# Designing an antibody against a DUF669 domain-containing protein

The target is a DUF669 domain-containing protein: MSEENYNWNKFDKAVDVDEIKKDIKDAEDNSGDYPEIPDDTYEVSVAQMELKESKKGDPMLSIRYKIESGEYKGSLIFYNGVMQPNSQYVGLQIHNNDEMLRSLGVFEDDEVEFNGFKDYADLIMDIAEEVSDNDEYHYELEQTTNKKNKDFKDLKILKLLD

The starting antibody Fv, numbered sequentially along its heavy (H:) and light (L:) chains, is: VH: EVQLVQSGAEVKKPGSSVKVSCKASGGTFRSSRFSWVRQAPGQGLEWMGVIIPFRGTTNYAQKFQGRVTITADESTSTAYMELSSLRSEDTAVYYCARLRRRYNYLDSWGQGTLVTVSS VL: NFMLTQPHSVSESPGKTVTISCTRSSGSIEDYSVQWYQQRPGSAPTTVIYEDKPGHSGVPDRFSGSIDSSSNSASLTISGLKTEDEADYYCQSSESSVPYQVFGGGTKLTVL

This is the structural model for those sequences.
């Protein structure tokens, strides 16, 4: 089905092309400059946390941890817990995200449960509001390399620091 | 499941203060929220305030601001409510209840503490 | 800031259905959670409904909660009414993320 007379120009009225070009250039200039963070245990805070869509369009728990001490202070560690609704593994994926959310210490373990993605998004937002940029929520975060696929890192909160 | 056990009934004179205790067992005390709700004889439920023990953070109903103090002792898993400058209209059963942060509801209630203010 | 208004009393025969209303004076009732508490004479309240969910595992399926945005009200519905359901019922709601709570005035349910 050809859309020869479809007016793509209508999207140009809704955007600032010069600003978009600037954003693209800024991304290109900054891509690939982050140092690799070695496997270790780090003192971290939560810089950002949300439920968003993955590149494939699946729900994903996204947490940006910021290292607060030591050689890598200020560096970011990313947690990306995808939940694929059509996968036979979605239950395990949700379970792993539940364990991460529980480890943040905001809700009791039995309050962290999946009751649909809208409800899960609200739960994640409530946790994010409590822990983000909050000095009372610093964690000991362990990073290890996945034994089955060395391109992936496994993250585990070991404790909520006093 | 959390169990909340409150201190016993008290008789107080006008102008004095009362401090009611609420010992929690089960659950995680430091991350829980505890509300205080009172009920005068033949009347409805009246929310007084809430505490989060971990942070020591409190919110009080406007009516009680300046007269109520809610505290928590993490080492004993006990919340306290102190009401000062007592009057006869403060005669009530005082309840503690655990406030679940998710959905913002009271899921467990103490047995209640009768406070009688009389001359 | 806002009030929750309940009927003072309702009565109905065993086996019938009763509905207890809870009207919010300001703010849209659909924007906030609504809870229902049951209090039998001489006892502490218990939670029977939070949002549309049972408050505990012992709450019978015949208890349900609902929202009517057009009348800005919530309802507790009890079907298959039993004499053991005779109690005072309170609704409760809040505003925003602040744990500020308001109770309705209470409704005495009589089962005759």
């Amino acid at each position: 089905m050809s859309e020869e007379n479809y007016n793509w120009n209508k999207f140009d009225k809704a955007v600032d092309v010069d600003e978009i070009k600037k954003d693209i250039k800024d991304a290109e200039d900054n891509s690939g400059d982050y140092p690799e963070i070695p496997d270790d245990t780090y003192e971290v805070s939560v810089a950002q946390m949300e439920l968003k869509e993955s590149k494939k369009g699946d729900p994903m728990l996204s947490i940006r941890y910021k290292i607060e001490s030591g050689e890598y202070k200020g560096s970011l560690i990313f947690y990306n817990g995808v939940m694929q609704p059509n996968s036979q593994y979605v239950g395990l994926q949700i379970h792993n995200n539940d364990e991460m959310l529980r480890s943040l210490g905001v809700f009791e373990d039995d309050e962290v449960e999946f009751n649909g993605f809208k409800d899960y998004a609200d739960l994640i937002m409530d946790i994010a509001e409590e822990v983000s940029d909050n000095d009372e929520y610093h964690y000991e975060l362990e990073q290890t390399t996945n034994k089955k696929n060395k391109d992936f890192k496994d993250l585990k909160i070991l404790k909520l620091l006093d | 499941e959390v169990q909340l056990v409150q201190s016993g009934a008290e008789v107080k004179k006008p102008g004095s203060s009362v401090k009611v205790s609420c010992k929690a067992s089960g659950g995680t005390f430091r991350s829980s929220r505890f509300s205080w709700v009172r009920q005068a004889p033949g009347q409805g439920l009246e929310w007084m305030g809430v505490i989060i023990p971990f942070r020591g953070t409190t919110n009080y109903a406007q009516k009680f601001q300046g007269r109520v103090t809610i505290t928590a002792d993490e080492s004993t898993s006990t919340a306290y409510m102190e009401l000062s400058s007592l009057r006869s209209e403060d005669t009530a059963v005082y309840y503690c209840a655990r406030l679940r942060r998710r959905y913002n509801y009271l899921d467990s209630w103490g047995q209640g503490t009768l406070v009688t203010v009389s001359s | 800031n806002f009030m929750l208004t309940q009927p003072h009393s309702v009565s109905e025969s065993p086996g019938k259905t009763v509905t207890i209303s809870c009207t919010r004076s300001s703010g849209s009732i659909e924007d906030y959670s609504v809870q229902w508490y049951q209090q039998r004479p001489g006892s502490a309240p218990t939670t029977v409904i939070y949002e549309d969910k049972p408050g505990h595992s012992g709450v019978p399926d015949r208890f349900s909660g609902s929202i009517d945005s057009s009348s800005n009200s919530a309802s507790l519905t009890i079907s298959g009414l039993k004499t053991e359901d005779e109690a005072d019922y309170y609704c409760q709601s809040s505003e925003s993320s602040v744990p500020y709570q308001v109770f309705g005035g209470g409704t005495k349910l009589t089962v005759l």

The structures and binding effects described here, however plausible, are computed predictions rather than measurements.

1. If H:p.Arg55Asn/H:p.Tyr103Arg were built, would it outbind the starting antibody? Probably not; they are predicted to be even. H:Arg55's salt bridges to target Glu130 and Glu136 disappear, as does H:Tyr103's hydrogen bond to target Asp119. The pose shifts and H:Arg30 pairs with Glu136, perhaps compensating. The starting antibody remains the parent sequence, the best so far.

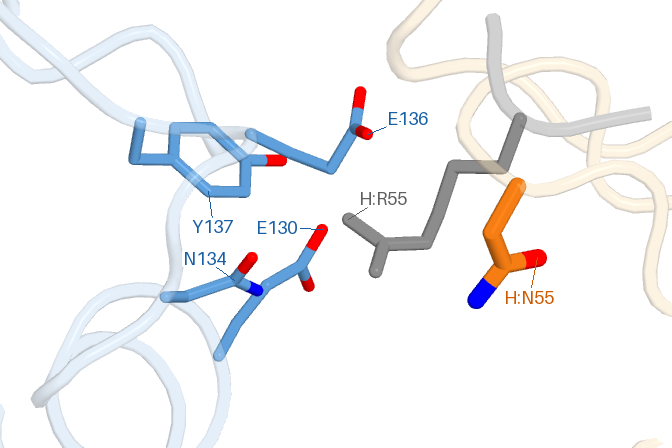
H:p.Arg55Asn near target Glu130 and Glu136, with the old side chain gray, the new one orange and target residues blue. Here and below, any dashes link polar atoms that lie close in one sampled model; the discussion ignores those that don't recur across predictions.

2. True or false: H:p.Thr28Tyr/H:p.Arg100Trp favors binding over the parent sequence? False; predicted binding falls. H:Thr28 only grazes target Glu108, but H:Arg100 forms salt bridges with target Asp110 and Glu111, which tryptophan cannot. Without a reliable pose, the cause stays uncertain.

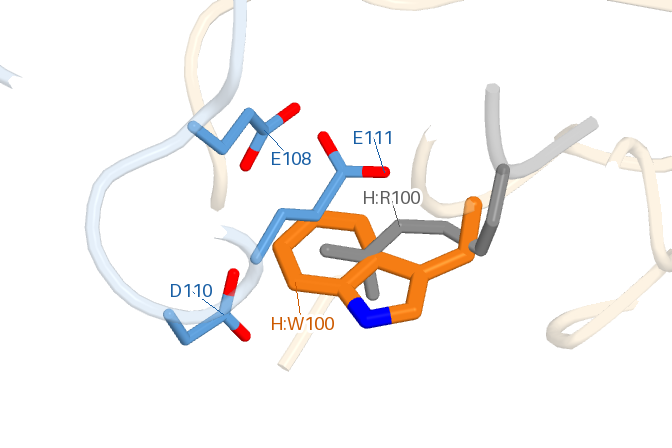
H:p.Arg100Trp, laid onto the earlier pose, near target Asp110 and Glu111.

3. Can I order H:p.Arg55Tyr/H:p.Tyr103Lys without losing binding? No, it is expected to drop. These are the positions altered in design 1, so losing the original side chains seems an insufficient explanation. The replacements probably matter, though no dependable pose shows how.

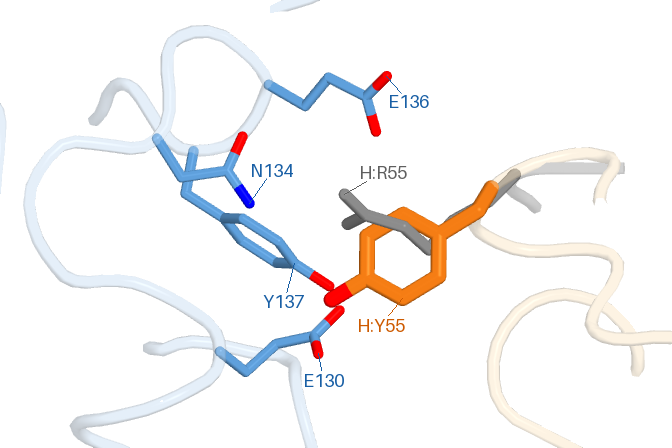
H:p.Arg55Tyr, laid onto the earlier pose, near target Glu130 and Glu136.

4. Consider H:p.Thr28Asn/H:p.Ile52Leu. Does it raise, lower or preserve binding? It preserves predicted binding, and the parent sequence stays. The pose is uncertain, but H:Thr28 hardly reaches the target and H:Ile52 has no stable contact, so there may be little to lose.

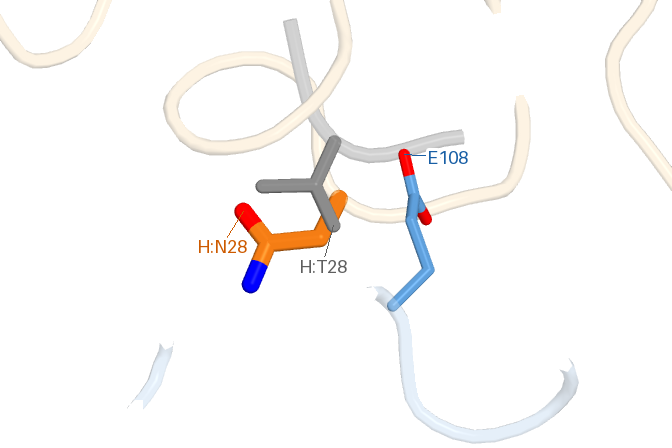
H:p.Thr28Asn near target Glu108.

5. Does H:p.Thr28Asn/H:p.Phe54Val/H:p.Tyr103Phe loosen the antibody's hold? Yes, the predicted hold is reduced. Valine lacks the ring that H:Phe54 rests against target Tyr137, and phenylalanine lacks the hydroxyl that H:Tyr103 offers target Asp119. Either loss could matter, but the design cannot be placed confidently.

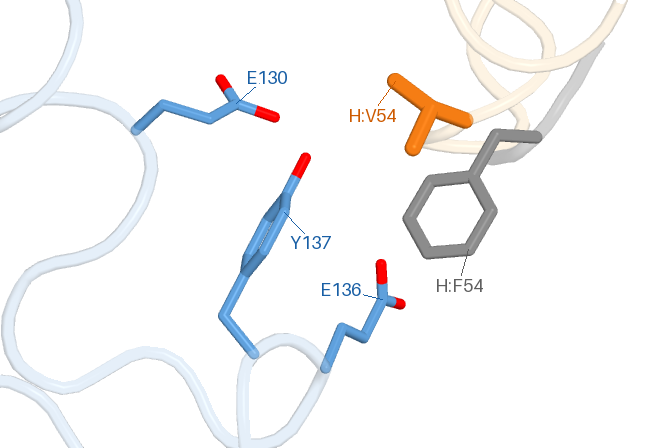
H:p.Phe54Val, laid onto the earlier pose, near target Tyr137.

6. Would H:p.Thr28Asn/H:p.Pro53Ala/H:p.Arg55Phe beat the parent sequence? Probably not; it is predicted to fall short. H:Pro53 has no lasting target contact, while H:Arg55 again gives way to a ring, which may suit target Glu130 and Glu136 poorly. No trustworthy pose confirms this.

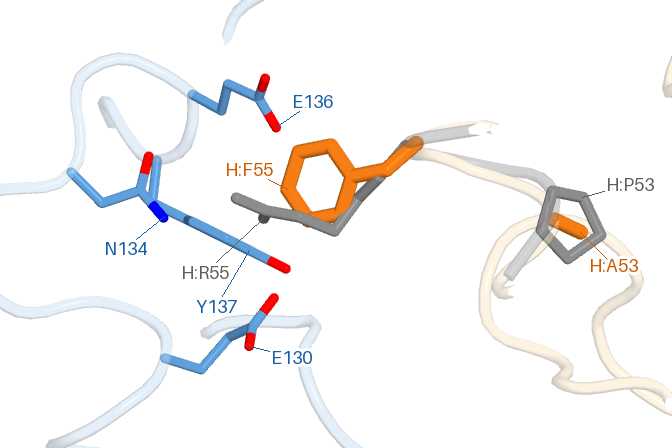
H:p.Pro53Ala/H:p.Arg55Phe, laid onto the earlier pose, near target Glu130 and Glu136.

7. True or false: H:p.Arg98Asp/H:p.Arg101Asn favors binding? False; it is predicted to disfavor it. In the parent sequence, H:Arg98 pairs with target Glu108, while H:Arg101 pairs with target Glu130 and lies against Val106 and Phe107. The new pose is unresolved, but reversing one positive charge and removing another plausibly suits this acidic surface badly.

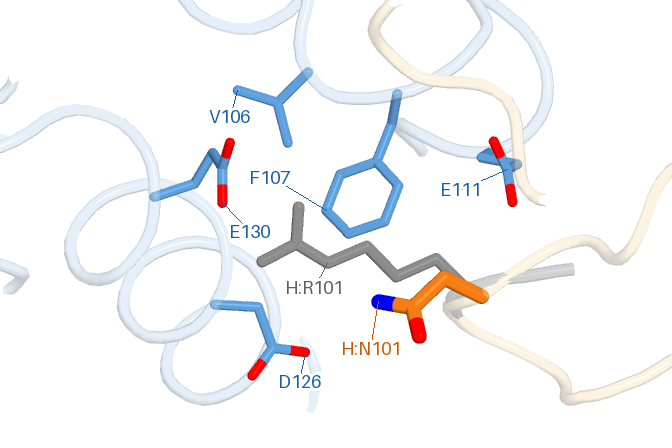
H:p.Arg101Asn near target Val106, Phe107 and Glu130.

8. Can I order H:p.Ile52Leu/H:p.Thr57Lys/H:p.Arg100Phe without losing binding? Yes, predicted binding improves, and this becomes the parent sequence. H:Phe100 presses against target Asp110 and Glu111 in place of the salt bridges, while H:Arg98 takes up pairing with Asp110. H:Lys57 brings positive charge just within reach of target Glu136, and H:Leu52 makes no stable contact. No single change can claim the gain.

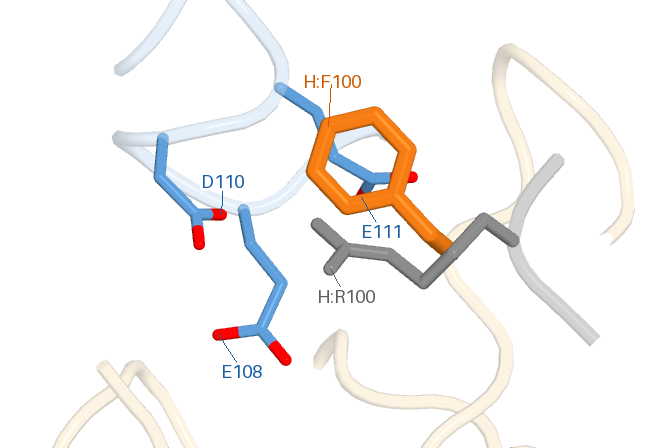
H:p.Arg100Phe near target Asp110 and Glu111.

9. Consider H:p.Lys57Gly/H:p.Phe100Arg. Does it raise, lower or preserve binding? It lowers predicted binding sharply. Arginine returns where phenylalanine met target Asp110 and Glu111, while glycine removes the charge near target Glu136 and may loosen its loop. With no reliable pose, contacts cannot explain so large a drop.

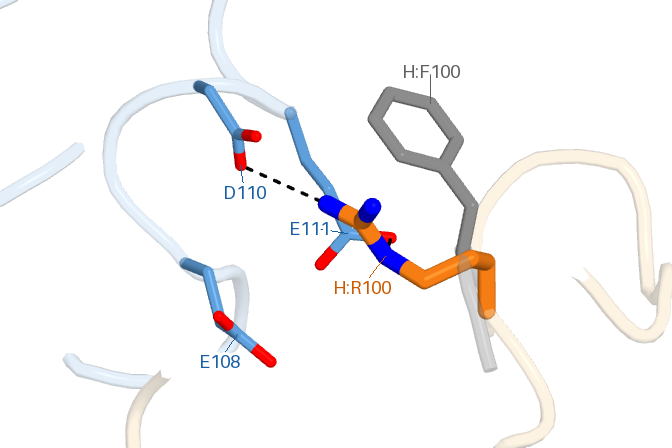
H:p.Phe100Arg near target Glu108, Asp110 and Glu111.

10. Does H:p.Ser31Lys/H:p.Phe100Arg weaken the hold? No, the predicted hold becomes firmer, and both changes carry forward. H:Arg100 replaces the ring's contacts with salt bridges to target Glu108, Asp110 and Glu111, and H:Arg33 gains one to target Glu130. H:Lys31, like the serine, only brushes the target, now reaching Asp109. Since design 9 also restores H:Arg100, that change alone probably explains neither result.

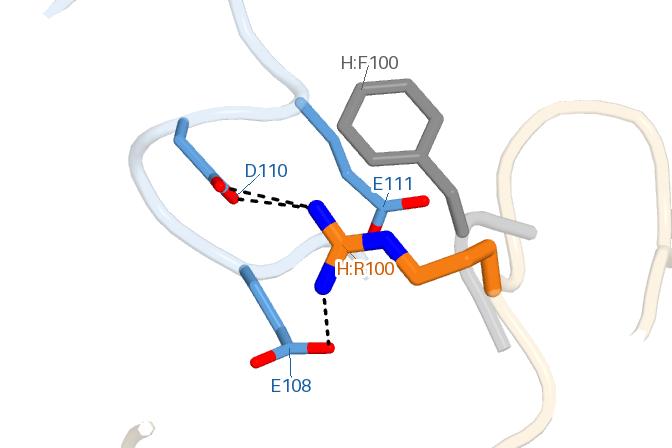
H:p.Phe100Arg beside target Glu108, Asp110 and Glu111.

11. If H:p.Arg55Trp/H:p.Arg101Trp were built, would it beat the parent sequence? Probably not; it is predicted to fall far short. H:Trp55 lies against target Glu136 and Tyr137, and H:Trp101 against target Val106, Phe107 and Glu130. Yet Glu130 loses its salt bridges to both H:Arg101 and H:Arg33, suggesting that extra packing cannot replace charge pairing here.

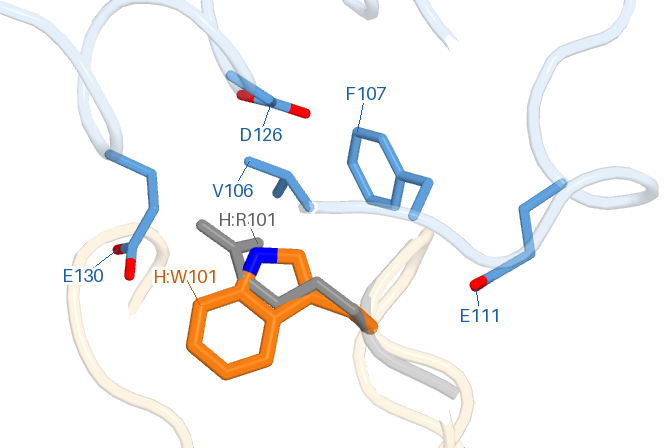
H:p.Arg101Trp near target Val106, Phe107 and Glu130.

12. True or false: H:p.Phe54Asp/H:p.Arg55Gln/L:p.Ser96Tyr favors binding? False; predicted binding is about the same, so the parent sequence stays. H:Asp54 gives up contact with target Leu160 and sits near the like-charged Glu130. H:Gln55 lets go of target Glu136, and L:Tyr96 finds no steady partner. The pose shifts, and new contacts from H:Tyr103 to target Asn115 and Asp119 may offset the losses.

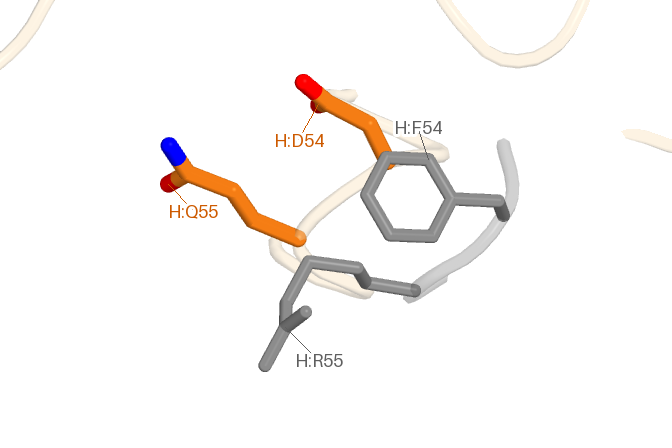
H:p.Phe54Asp/H:p.Arg55Gln, with the old binder laid onto the new pose and no target residue close enough to draw.

13. Can I order H:p.Ser32Arg/H:p.Pro53Ala without losing binding? Yes, binding is predicted to improve greatly, making this the parent sequence. Where serine offered target Glu108 a hydrogen bond, the longer, charged H:Arg32 lies along it and forms a salt bridge. H:Lys31 also settles against Glu108 and bonds to the backbone of target Arg102. H:Ala53 has no stable target contact, but it may contribute by altering its loop.

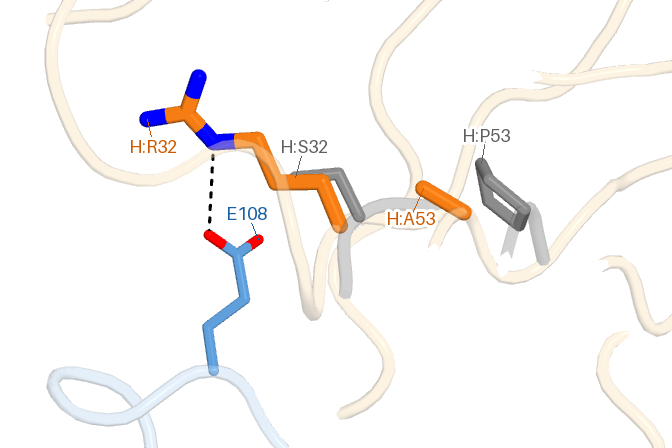
H:p.Ser32Arg/H:p.Pro53Ala with target Glu108.

14. Consider H:p.Arg101Asn/H:p.Arg102His/L:p.Ser97Ala. Does it raise, lower or preserve binding? It lowers predicted binding greatly. H:Arg101's salt bridge to target Glu130 goes, along with H:Arg102's to target Asp119 and Asp126. In a shifted pose, both replacements still form hydrogen bonds, and L:Ala97 meets target Glu129. These largely neutral groups seem poor substitutes for charge among so many acids.

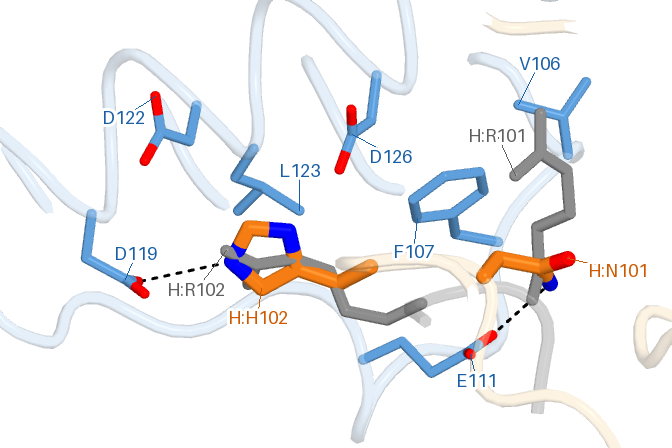
H:p.Arg101Asn/H:p.Arg102His near target Phe107, Glu111, Asp119 and Asp126.

15. Does H:p.Lys31Leu/L:p.Gln101Leu loosen the hold? Yes, the predicted hold is reduced. H:Leu31 touches target Gly105 but loses lysine's salt bridge to target Asp109 and its bond to the backbone of target Arg102. Neither residue at L:101 engages the target steadily, so the lysine's loss is the likelier cause.

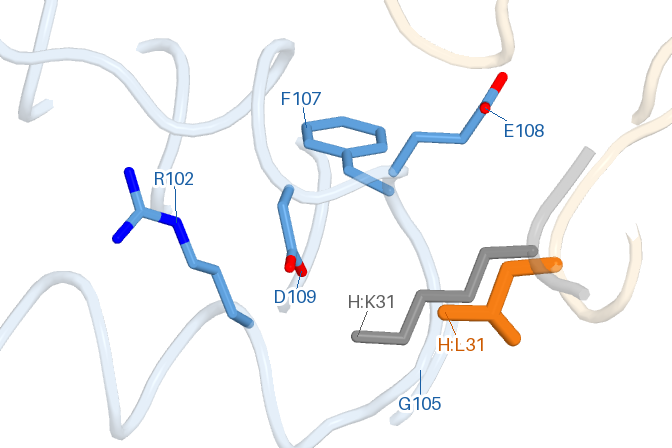
H:p.Lys31Leu near target Arg102, Gly105 and Asp109.

16. Would H:p.Arg32His/H:p.Lys57Ala/H:p.Arg102Leu beat the parent sequence? Probably not; its predicted binding is far weaker. The three original side chains form salt bridges with target Glu108, Glu136, Asp119 and Asp126. Their replacements at most skim the target, and the pose shifts. Lost charge pairing is a likely reason, though each change's share is unknown.

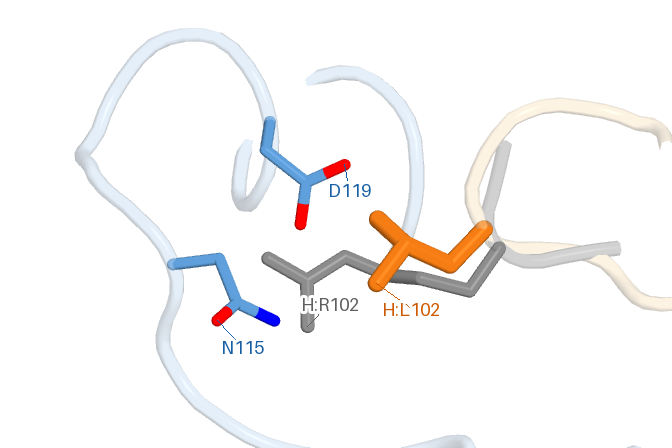
H:p.Arg102Leu near target Asn115 and Asp119, with the old binder laid onto the new pose.

Design 13 is the best overall, with a confidently modelled interface and far better predicted binding than the start. It carries H:p.Ser31Lys/H:p.Ser32Arg/H:p.Ile52Leu/H:p.Pro53Ala/H:p.Thr57Lys.

Its sequence is: VH: EVQLVQSGAEVKKPGSSVKVSCKASGGTFRKRRFSWVRQAPGQGLEWMGVILAFRGKTNYAQKFQGRVTITADESTSTAYMELSSLRSEDTAVYYCARLRRRYNYLDSWGQGTLVTVSS VL: NFMLTQPHSVSESPGKTVTISCTRSSGSIEDYSVQWYQQRPGSAPTTVIYEDKPGHSGVPDRFSGSIDSSSNSASLTISGLKTEDEADYYCQSSESSVPYQVFGGGTKLTVL

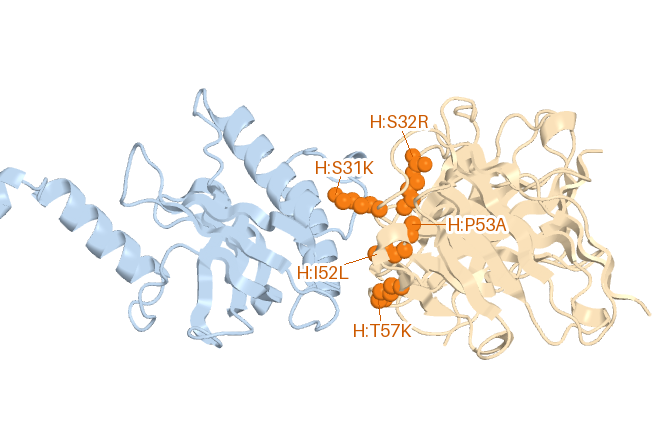
The final complex, with the target pale blue, the binder pale orange and side chains that differ from the start as orange spheres.

The predictions favor long, positive heavy-chain side chains spread across this acidic target. H:Arg32, H:Arg98 and H:Arg100 converge on target Glu108, with H:Arg100 also reaching Asp110 and H:Lys31 reaching Asp109. H:Arg33 and H:Arg101 pair with target Glu130, H:Arg102 with Asp119 and Asp126, and H:Lys57 with Glu136. Arginine seems especially suited to H:101 and H:102, where it also lies against target Phe107.

H:100 accepts phenylalanine in one improved design, and H:54 and H:55 tolerate some polar replacements as the pose shifts. The predictions discourage aromatic rings at H:55 and removing the positive charge at H:31, H:32, H:57, H:101 or H:102, although each warning rests on designs with several changes.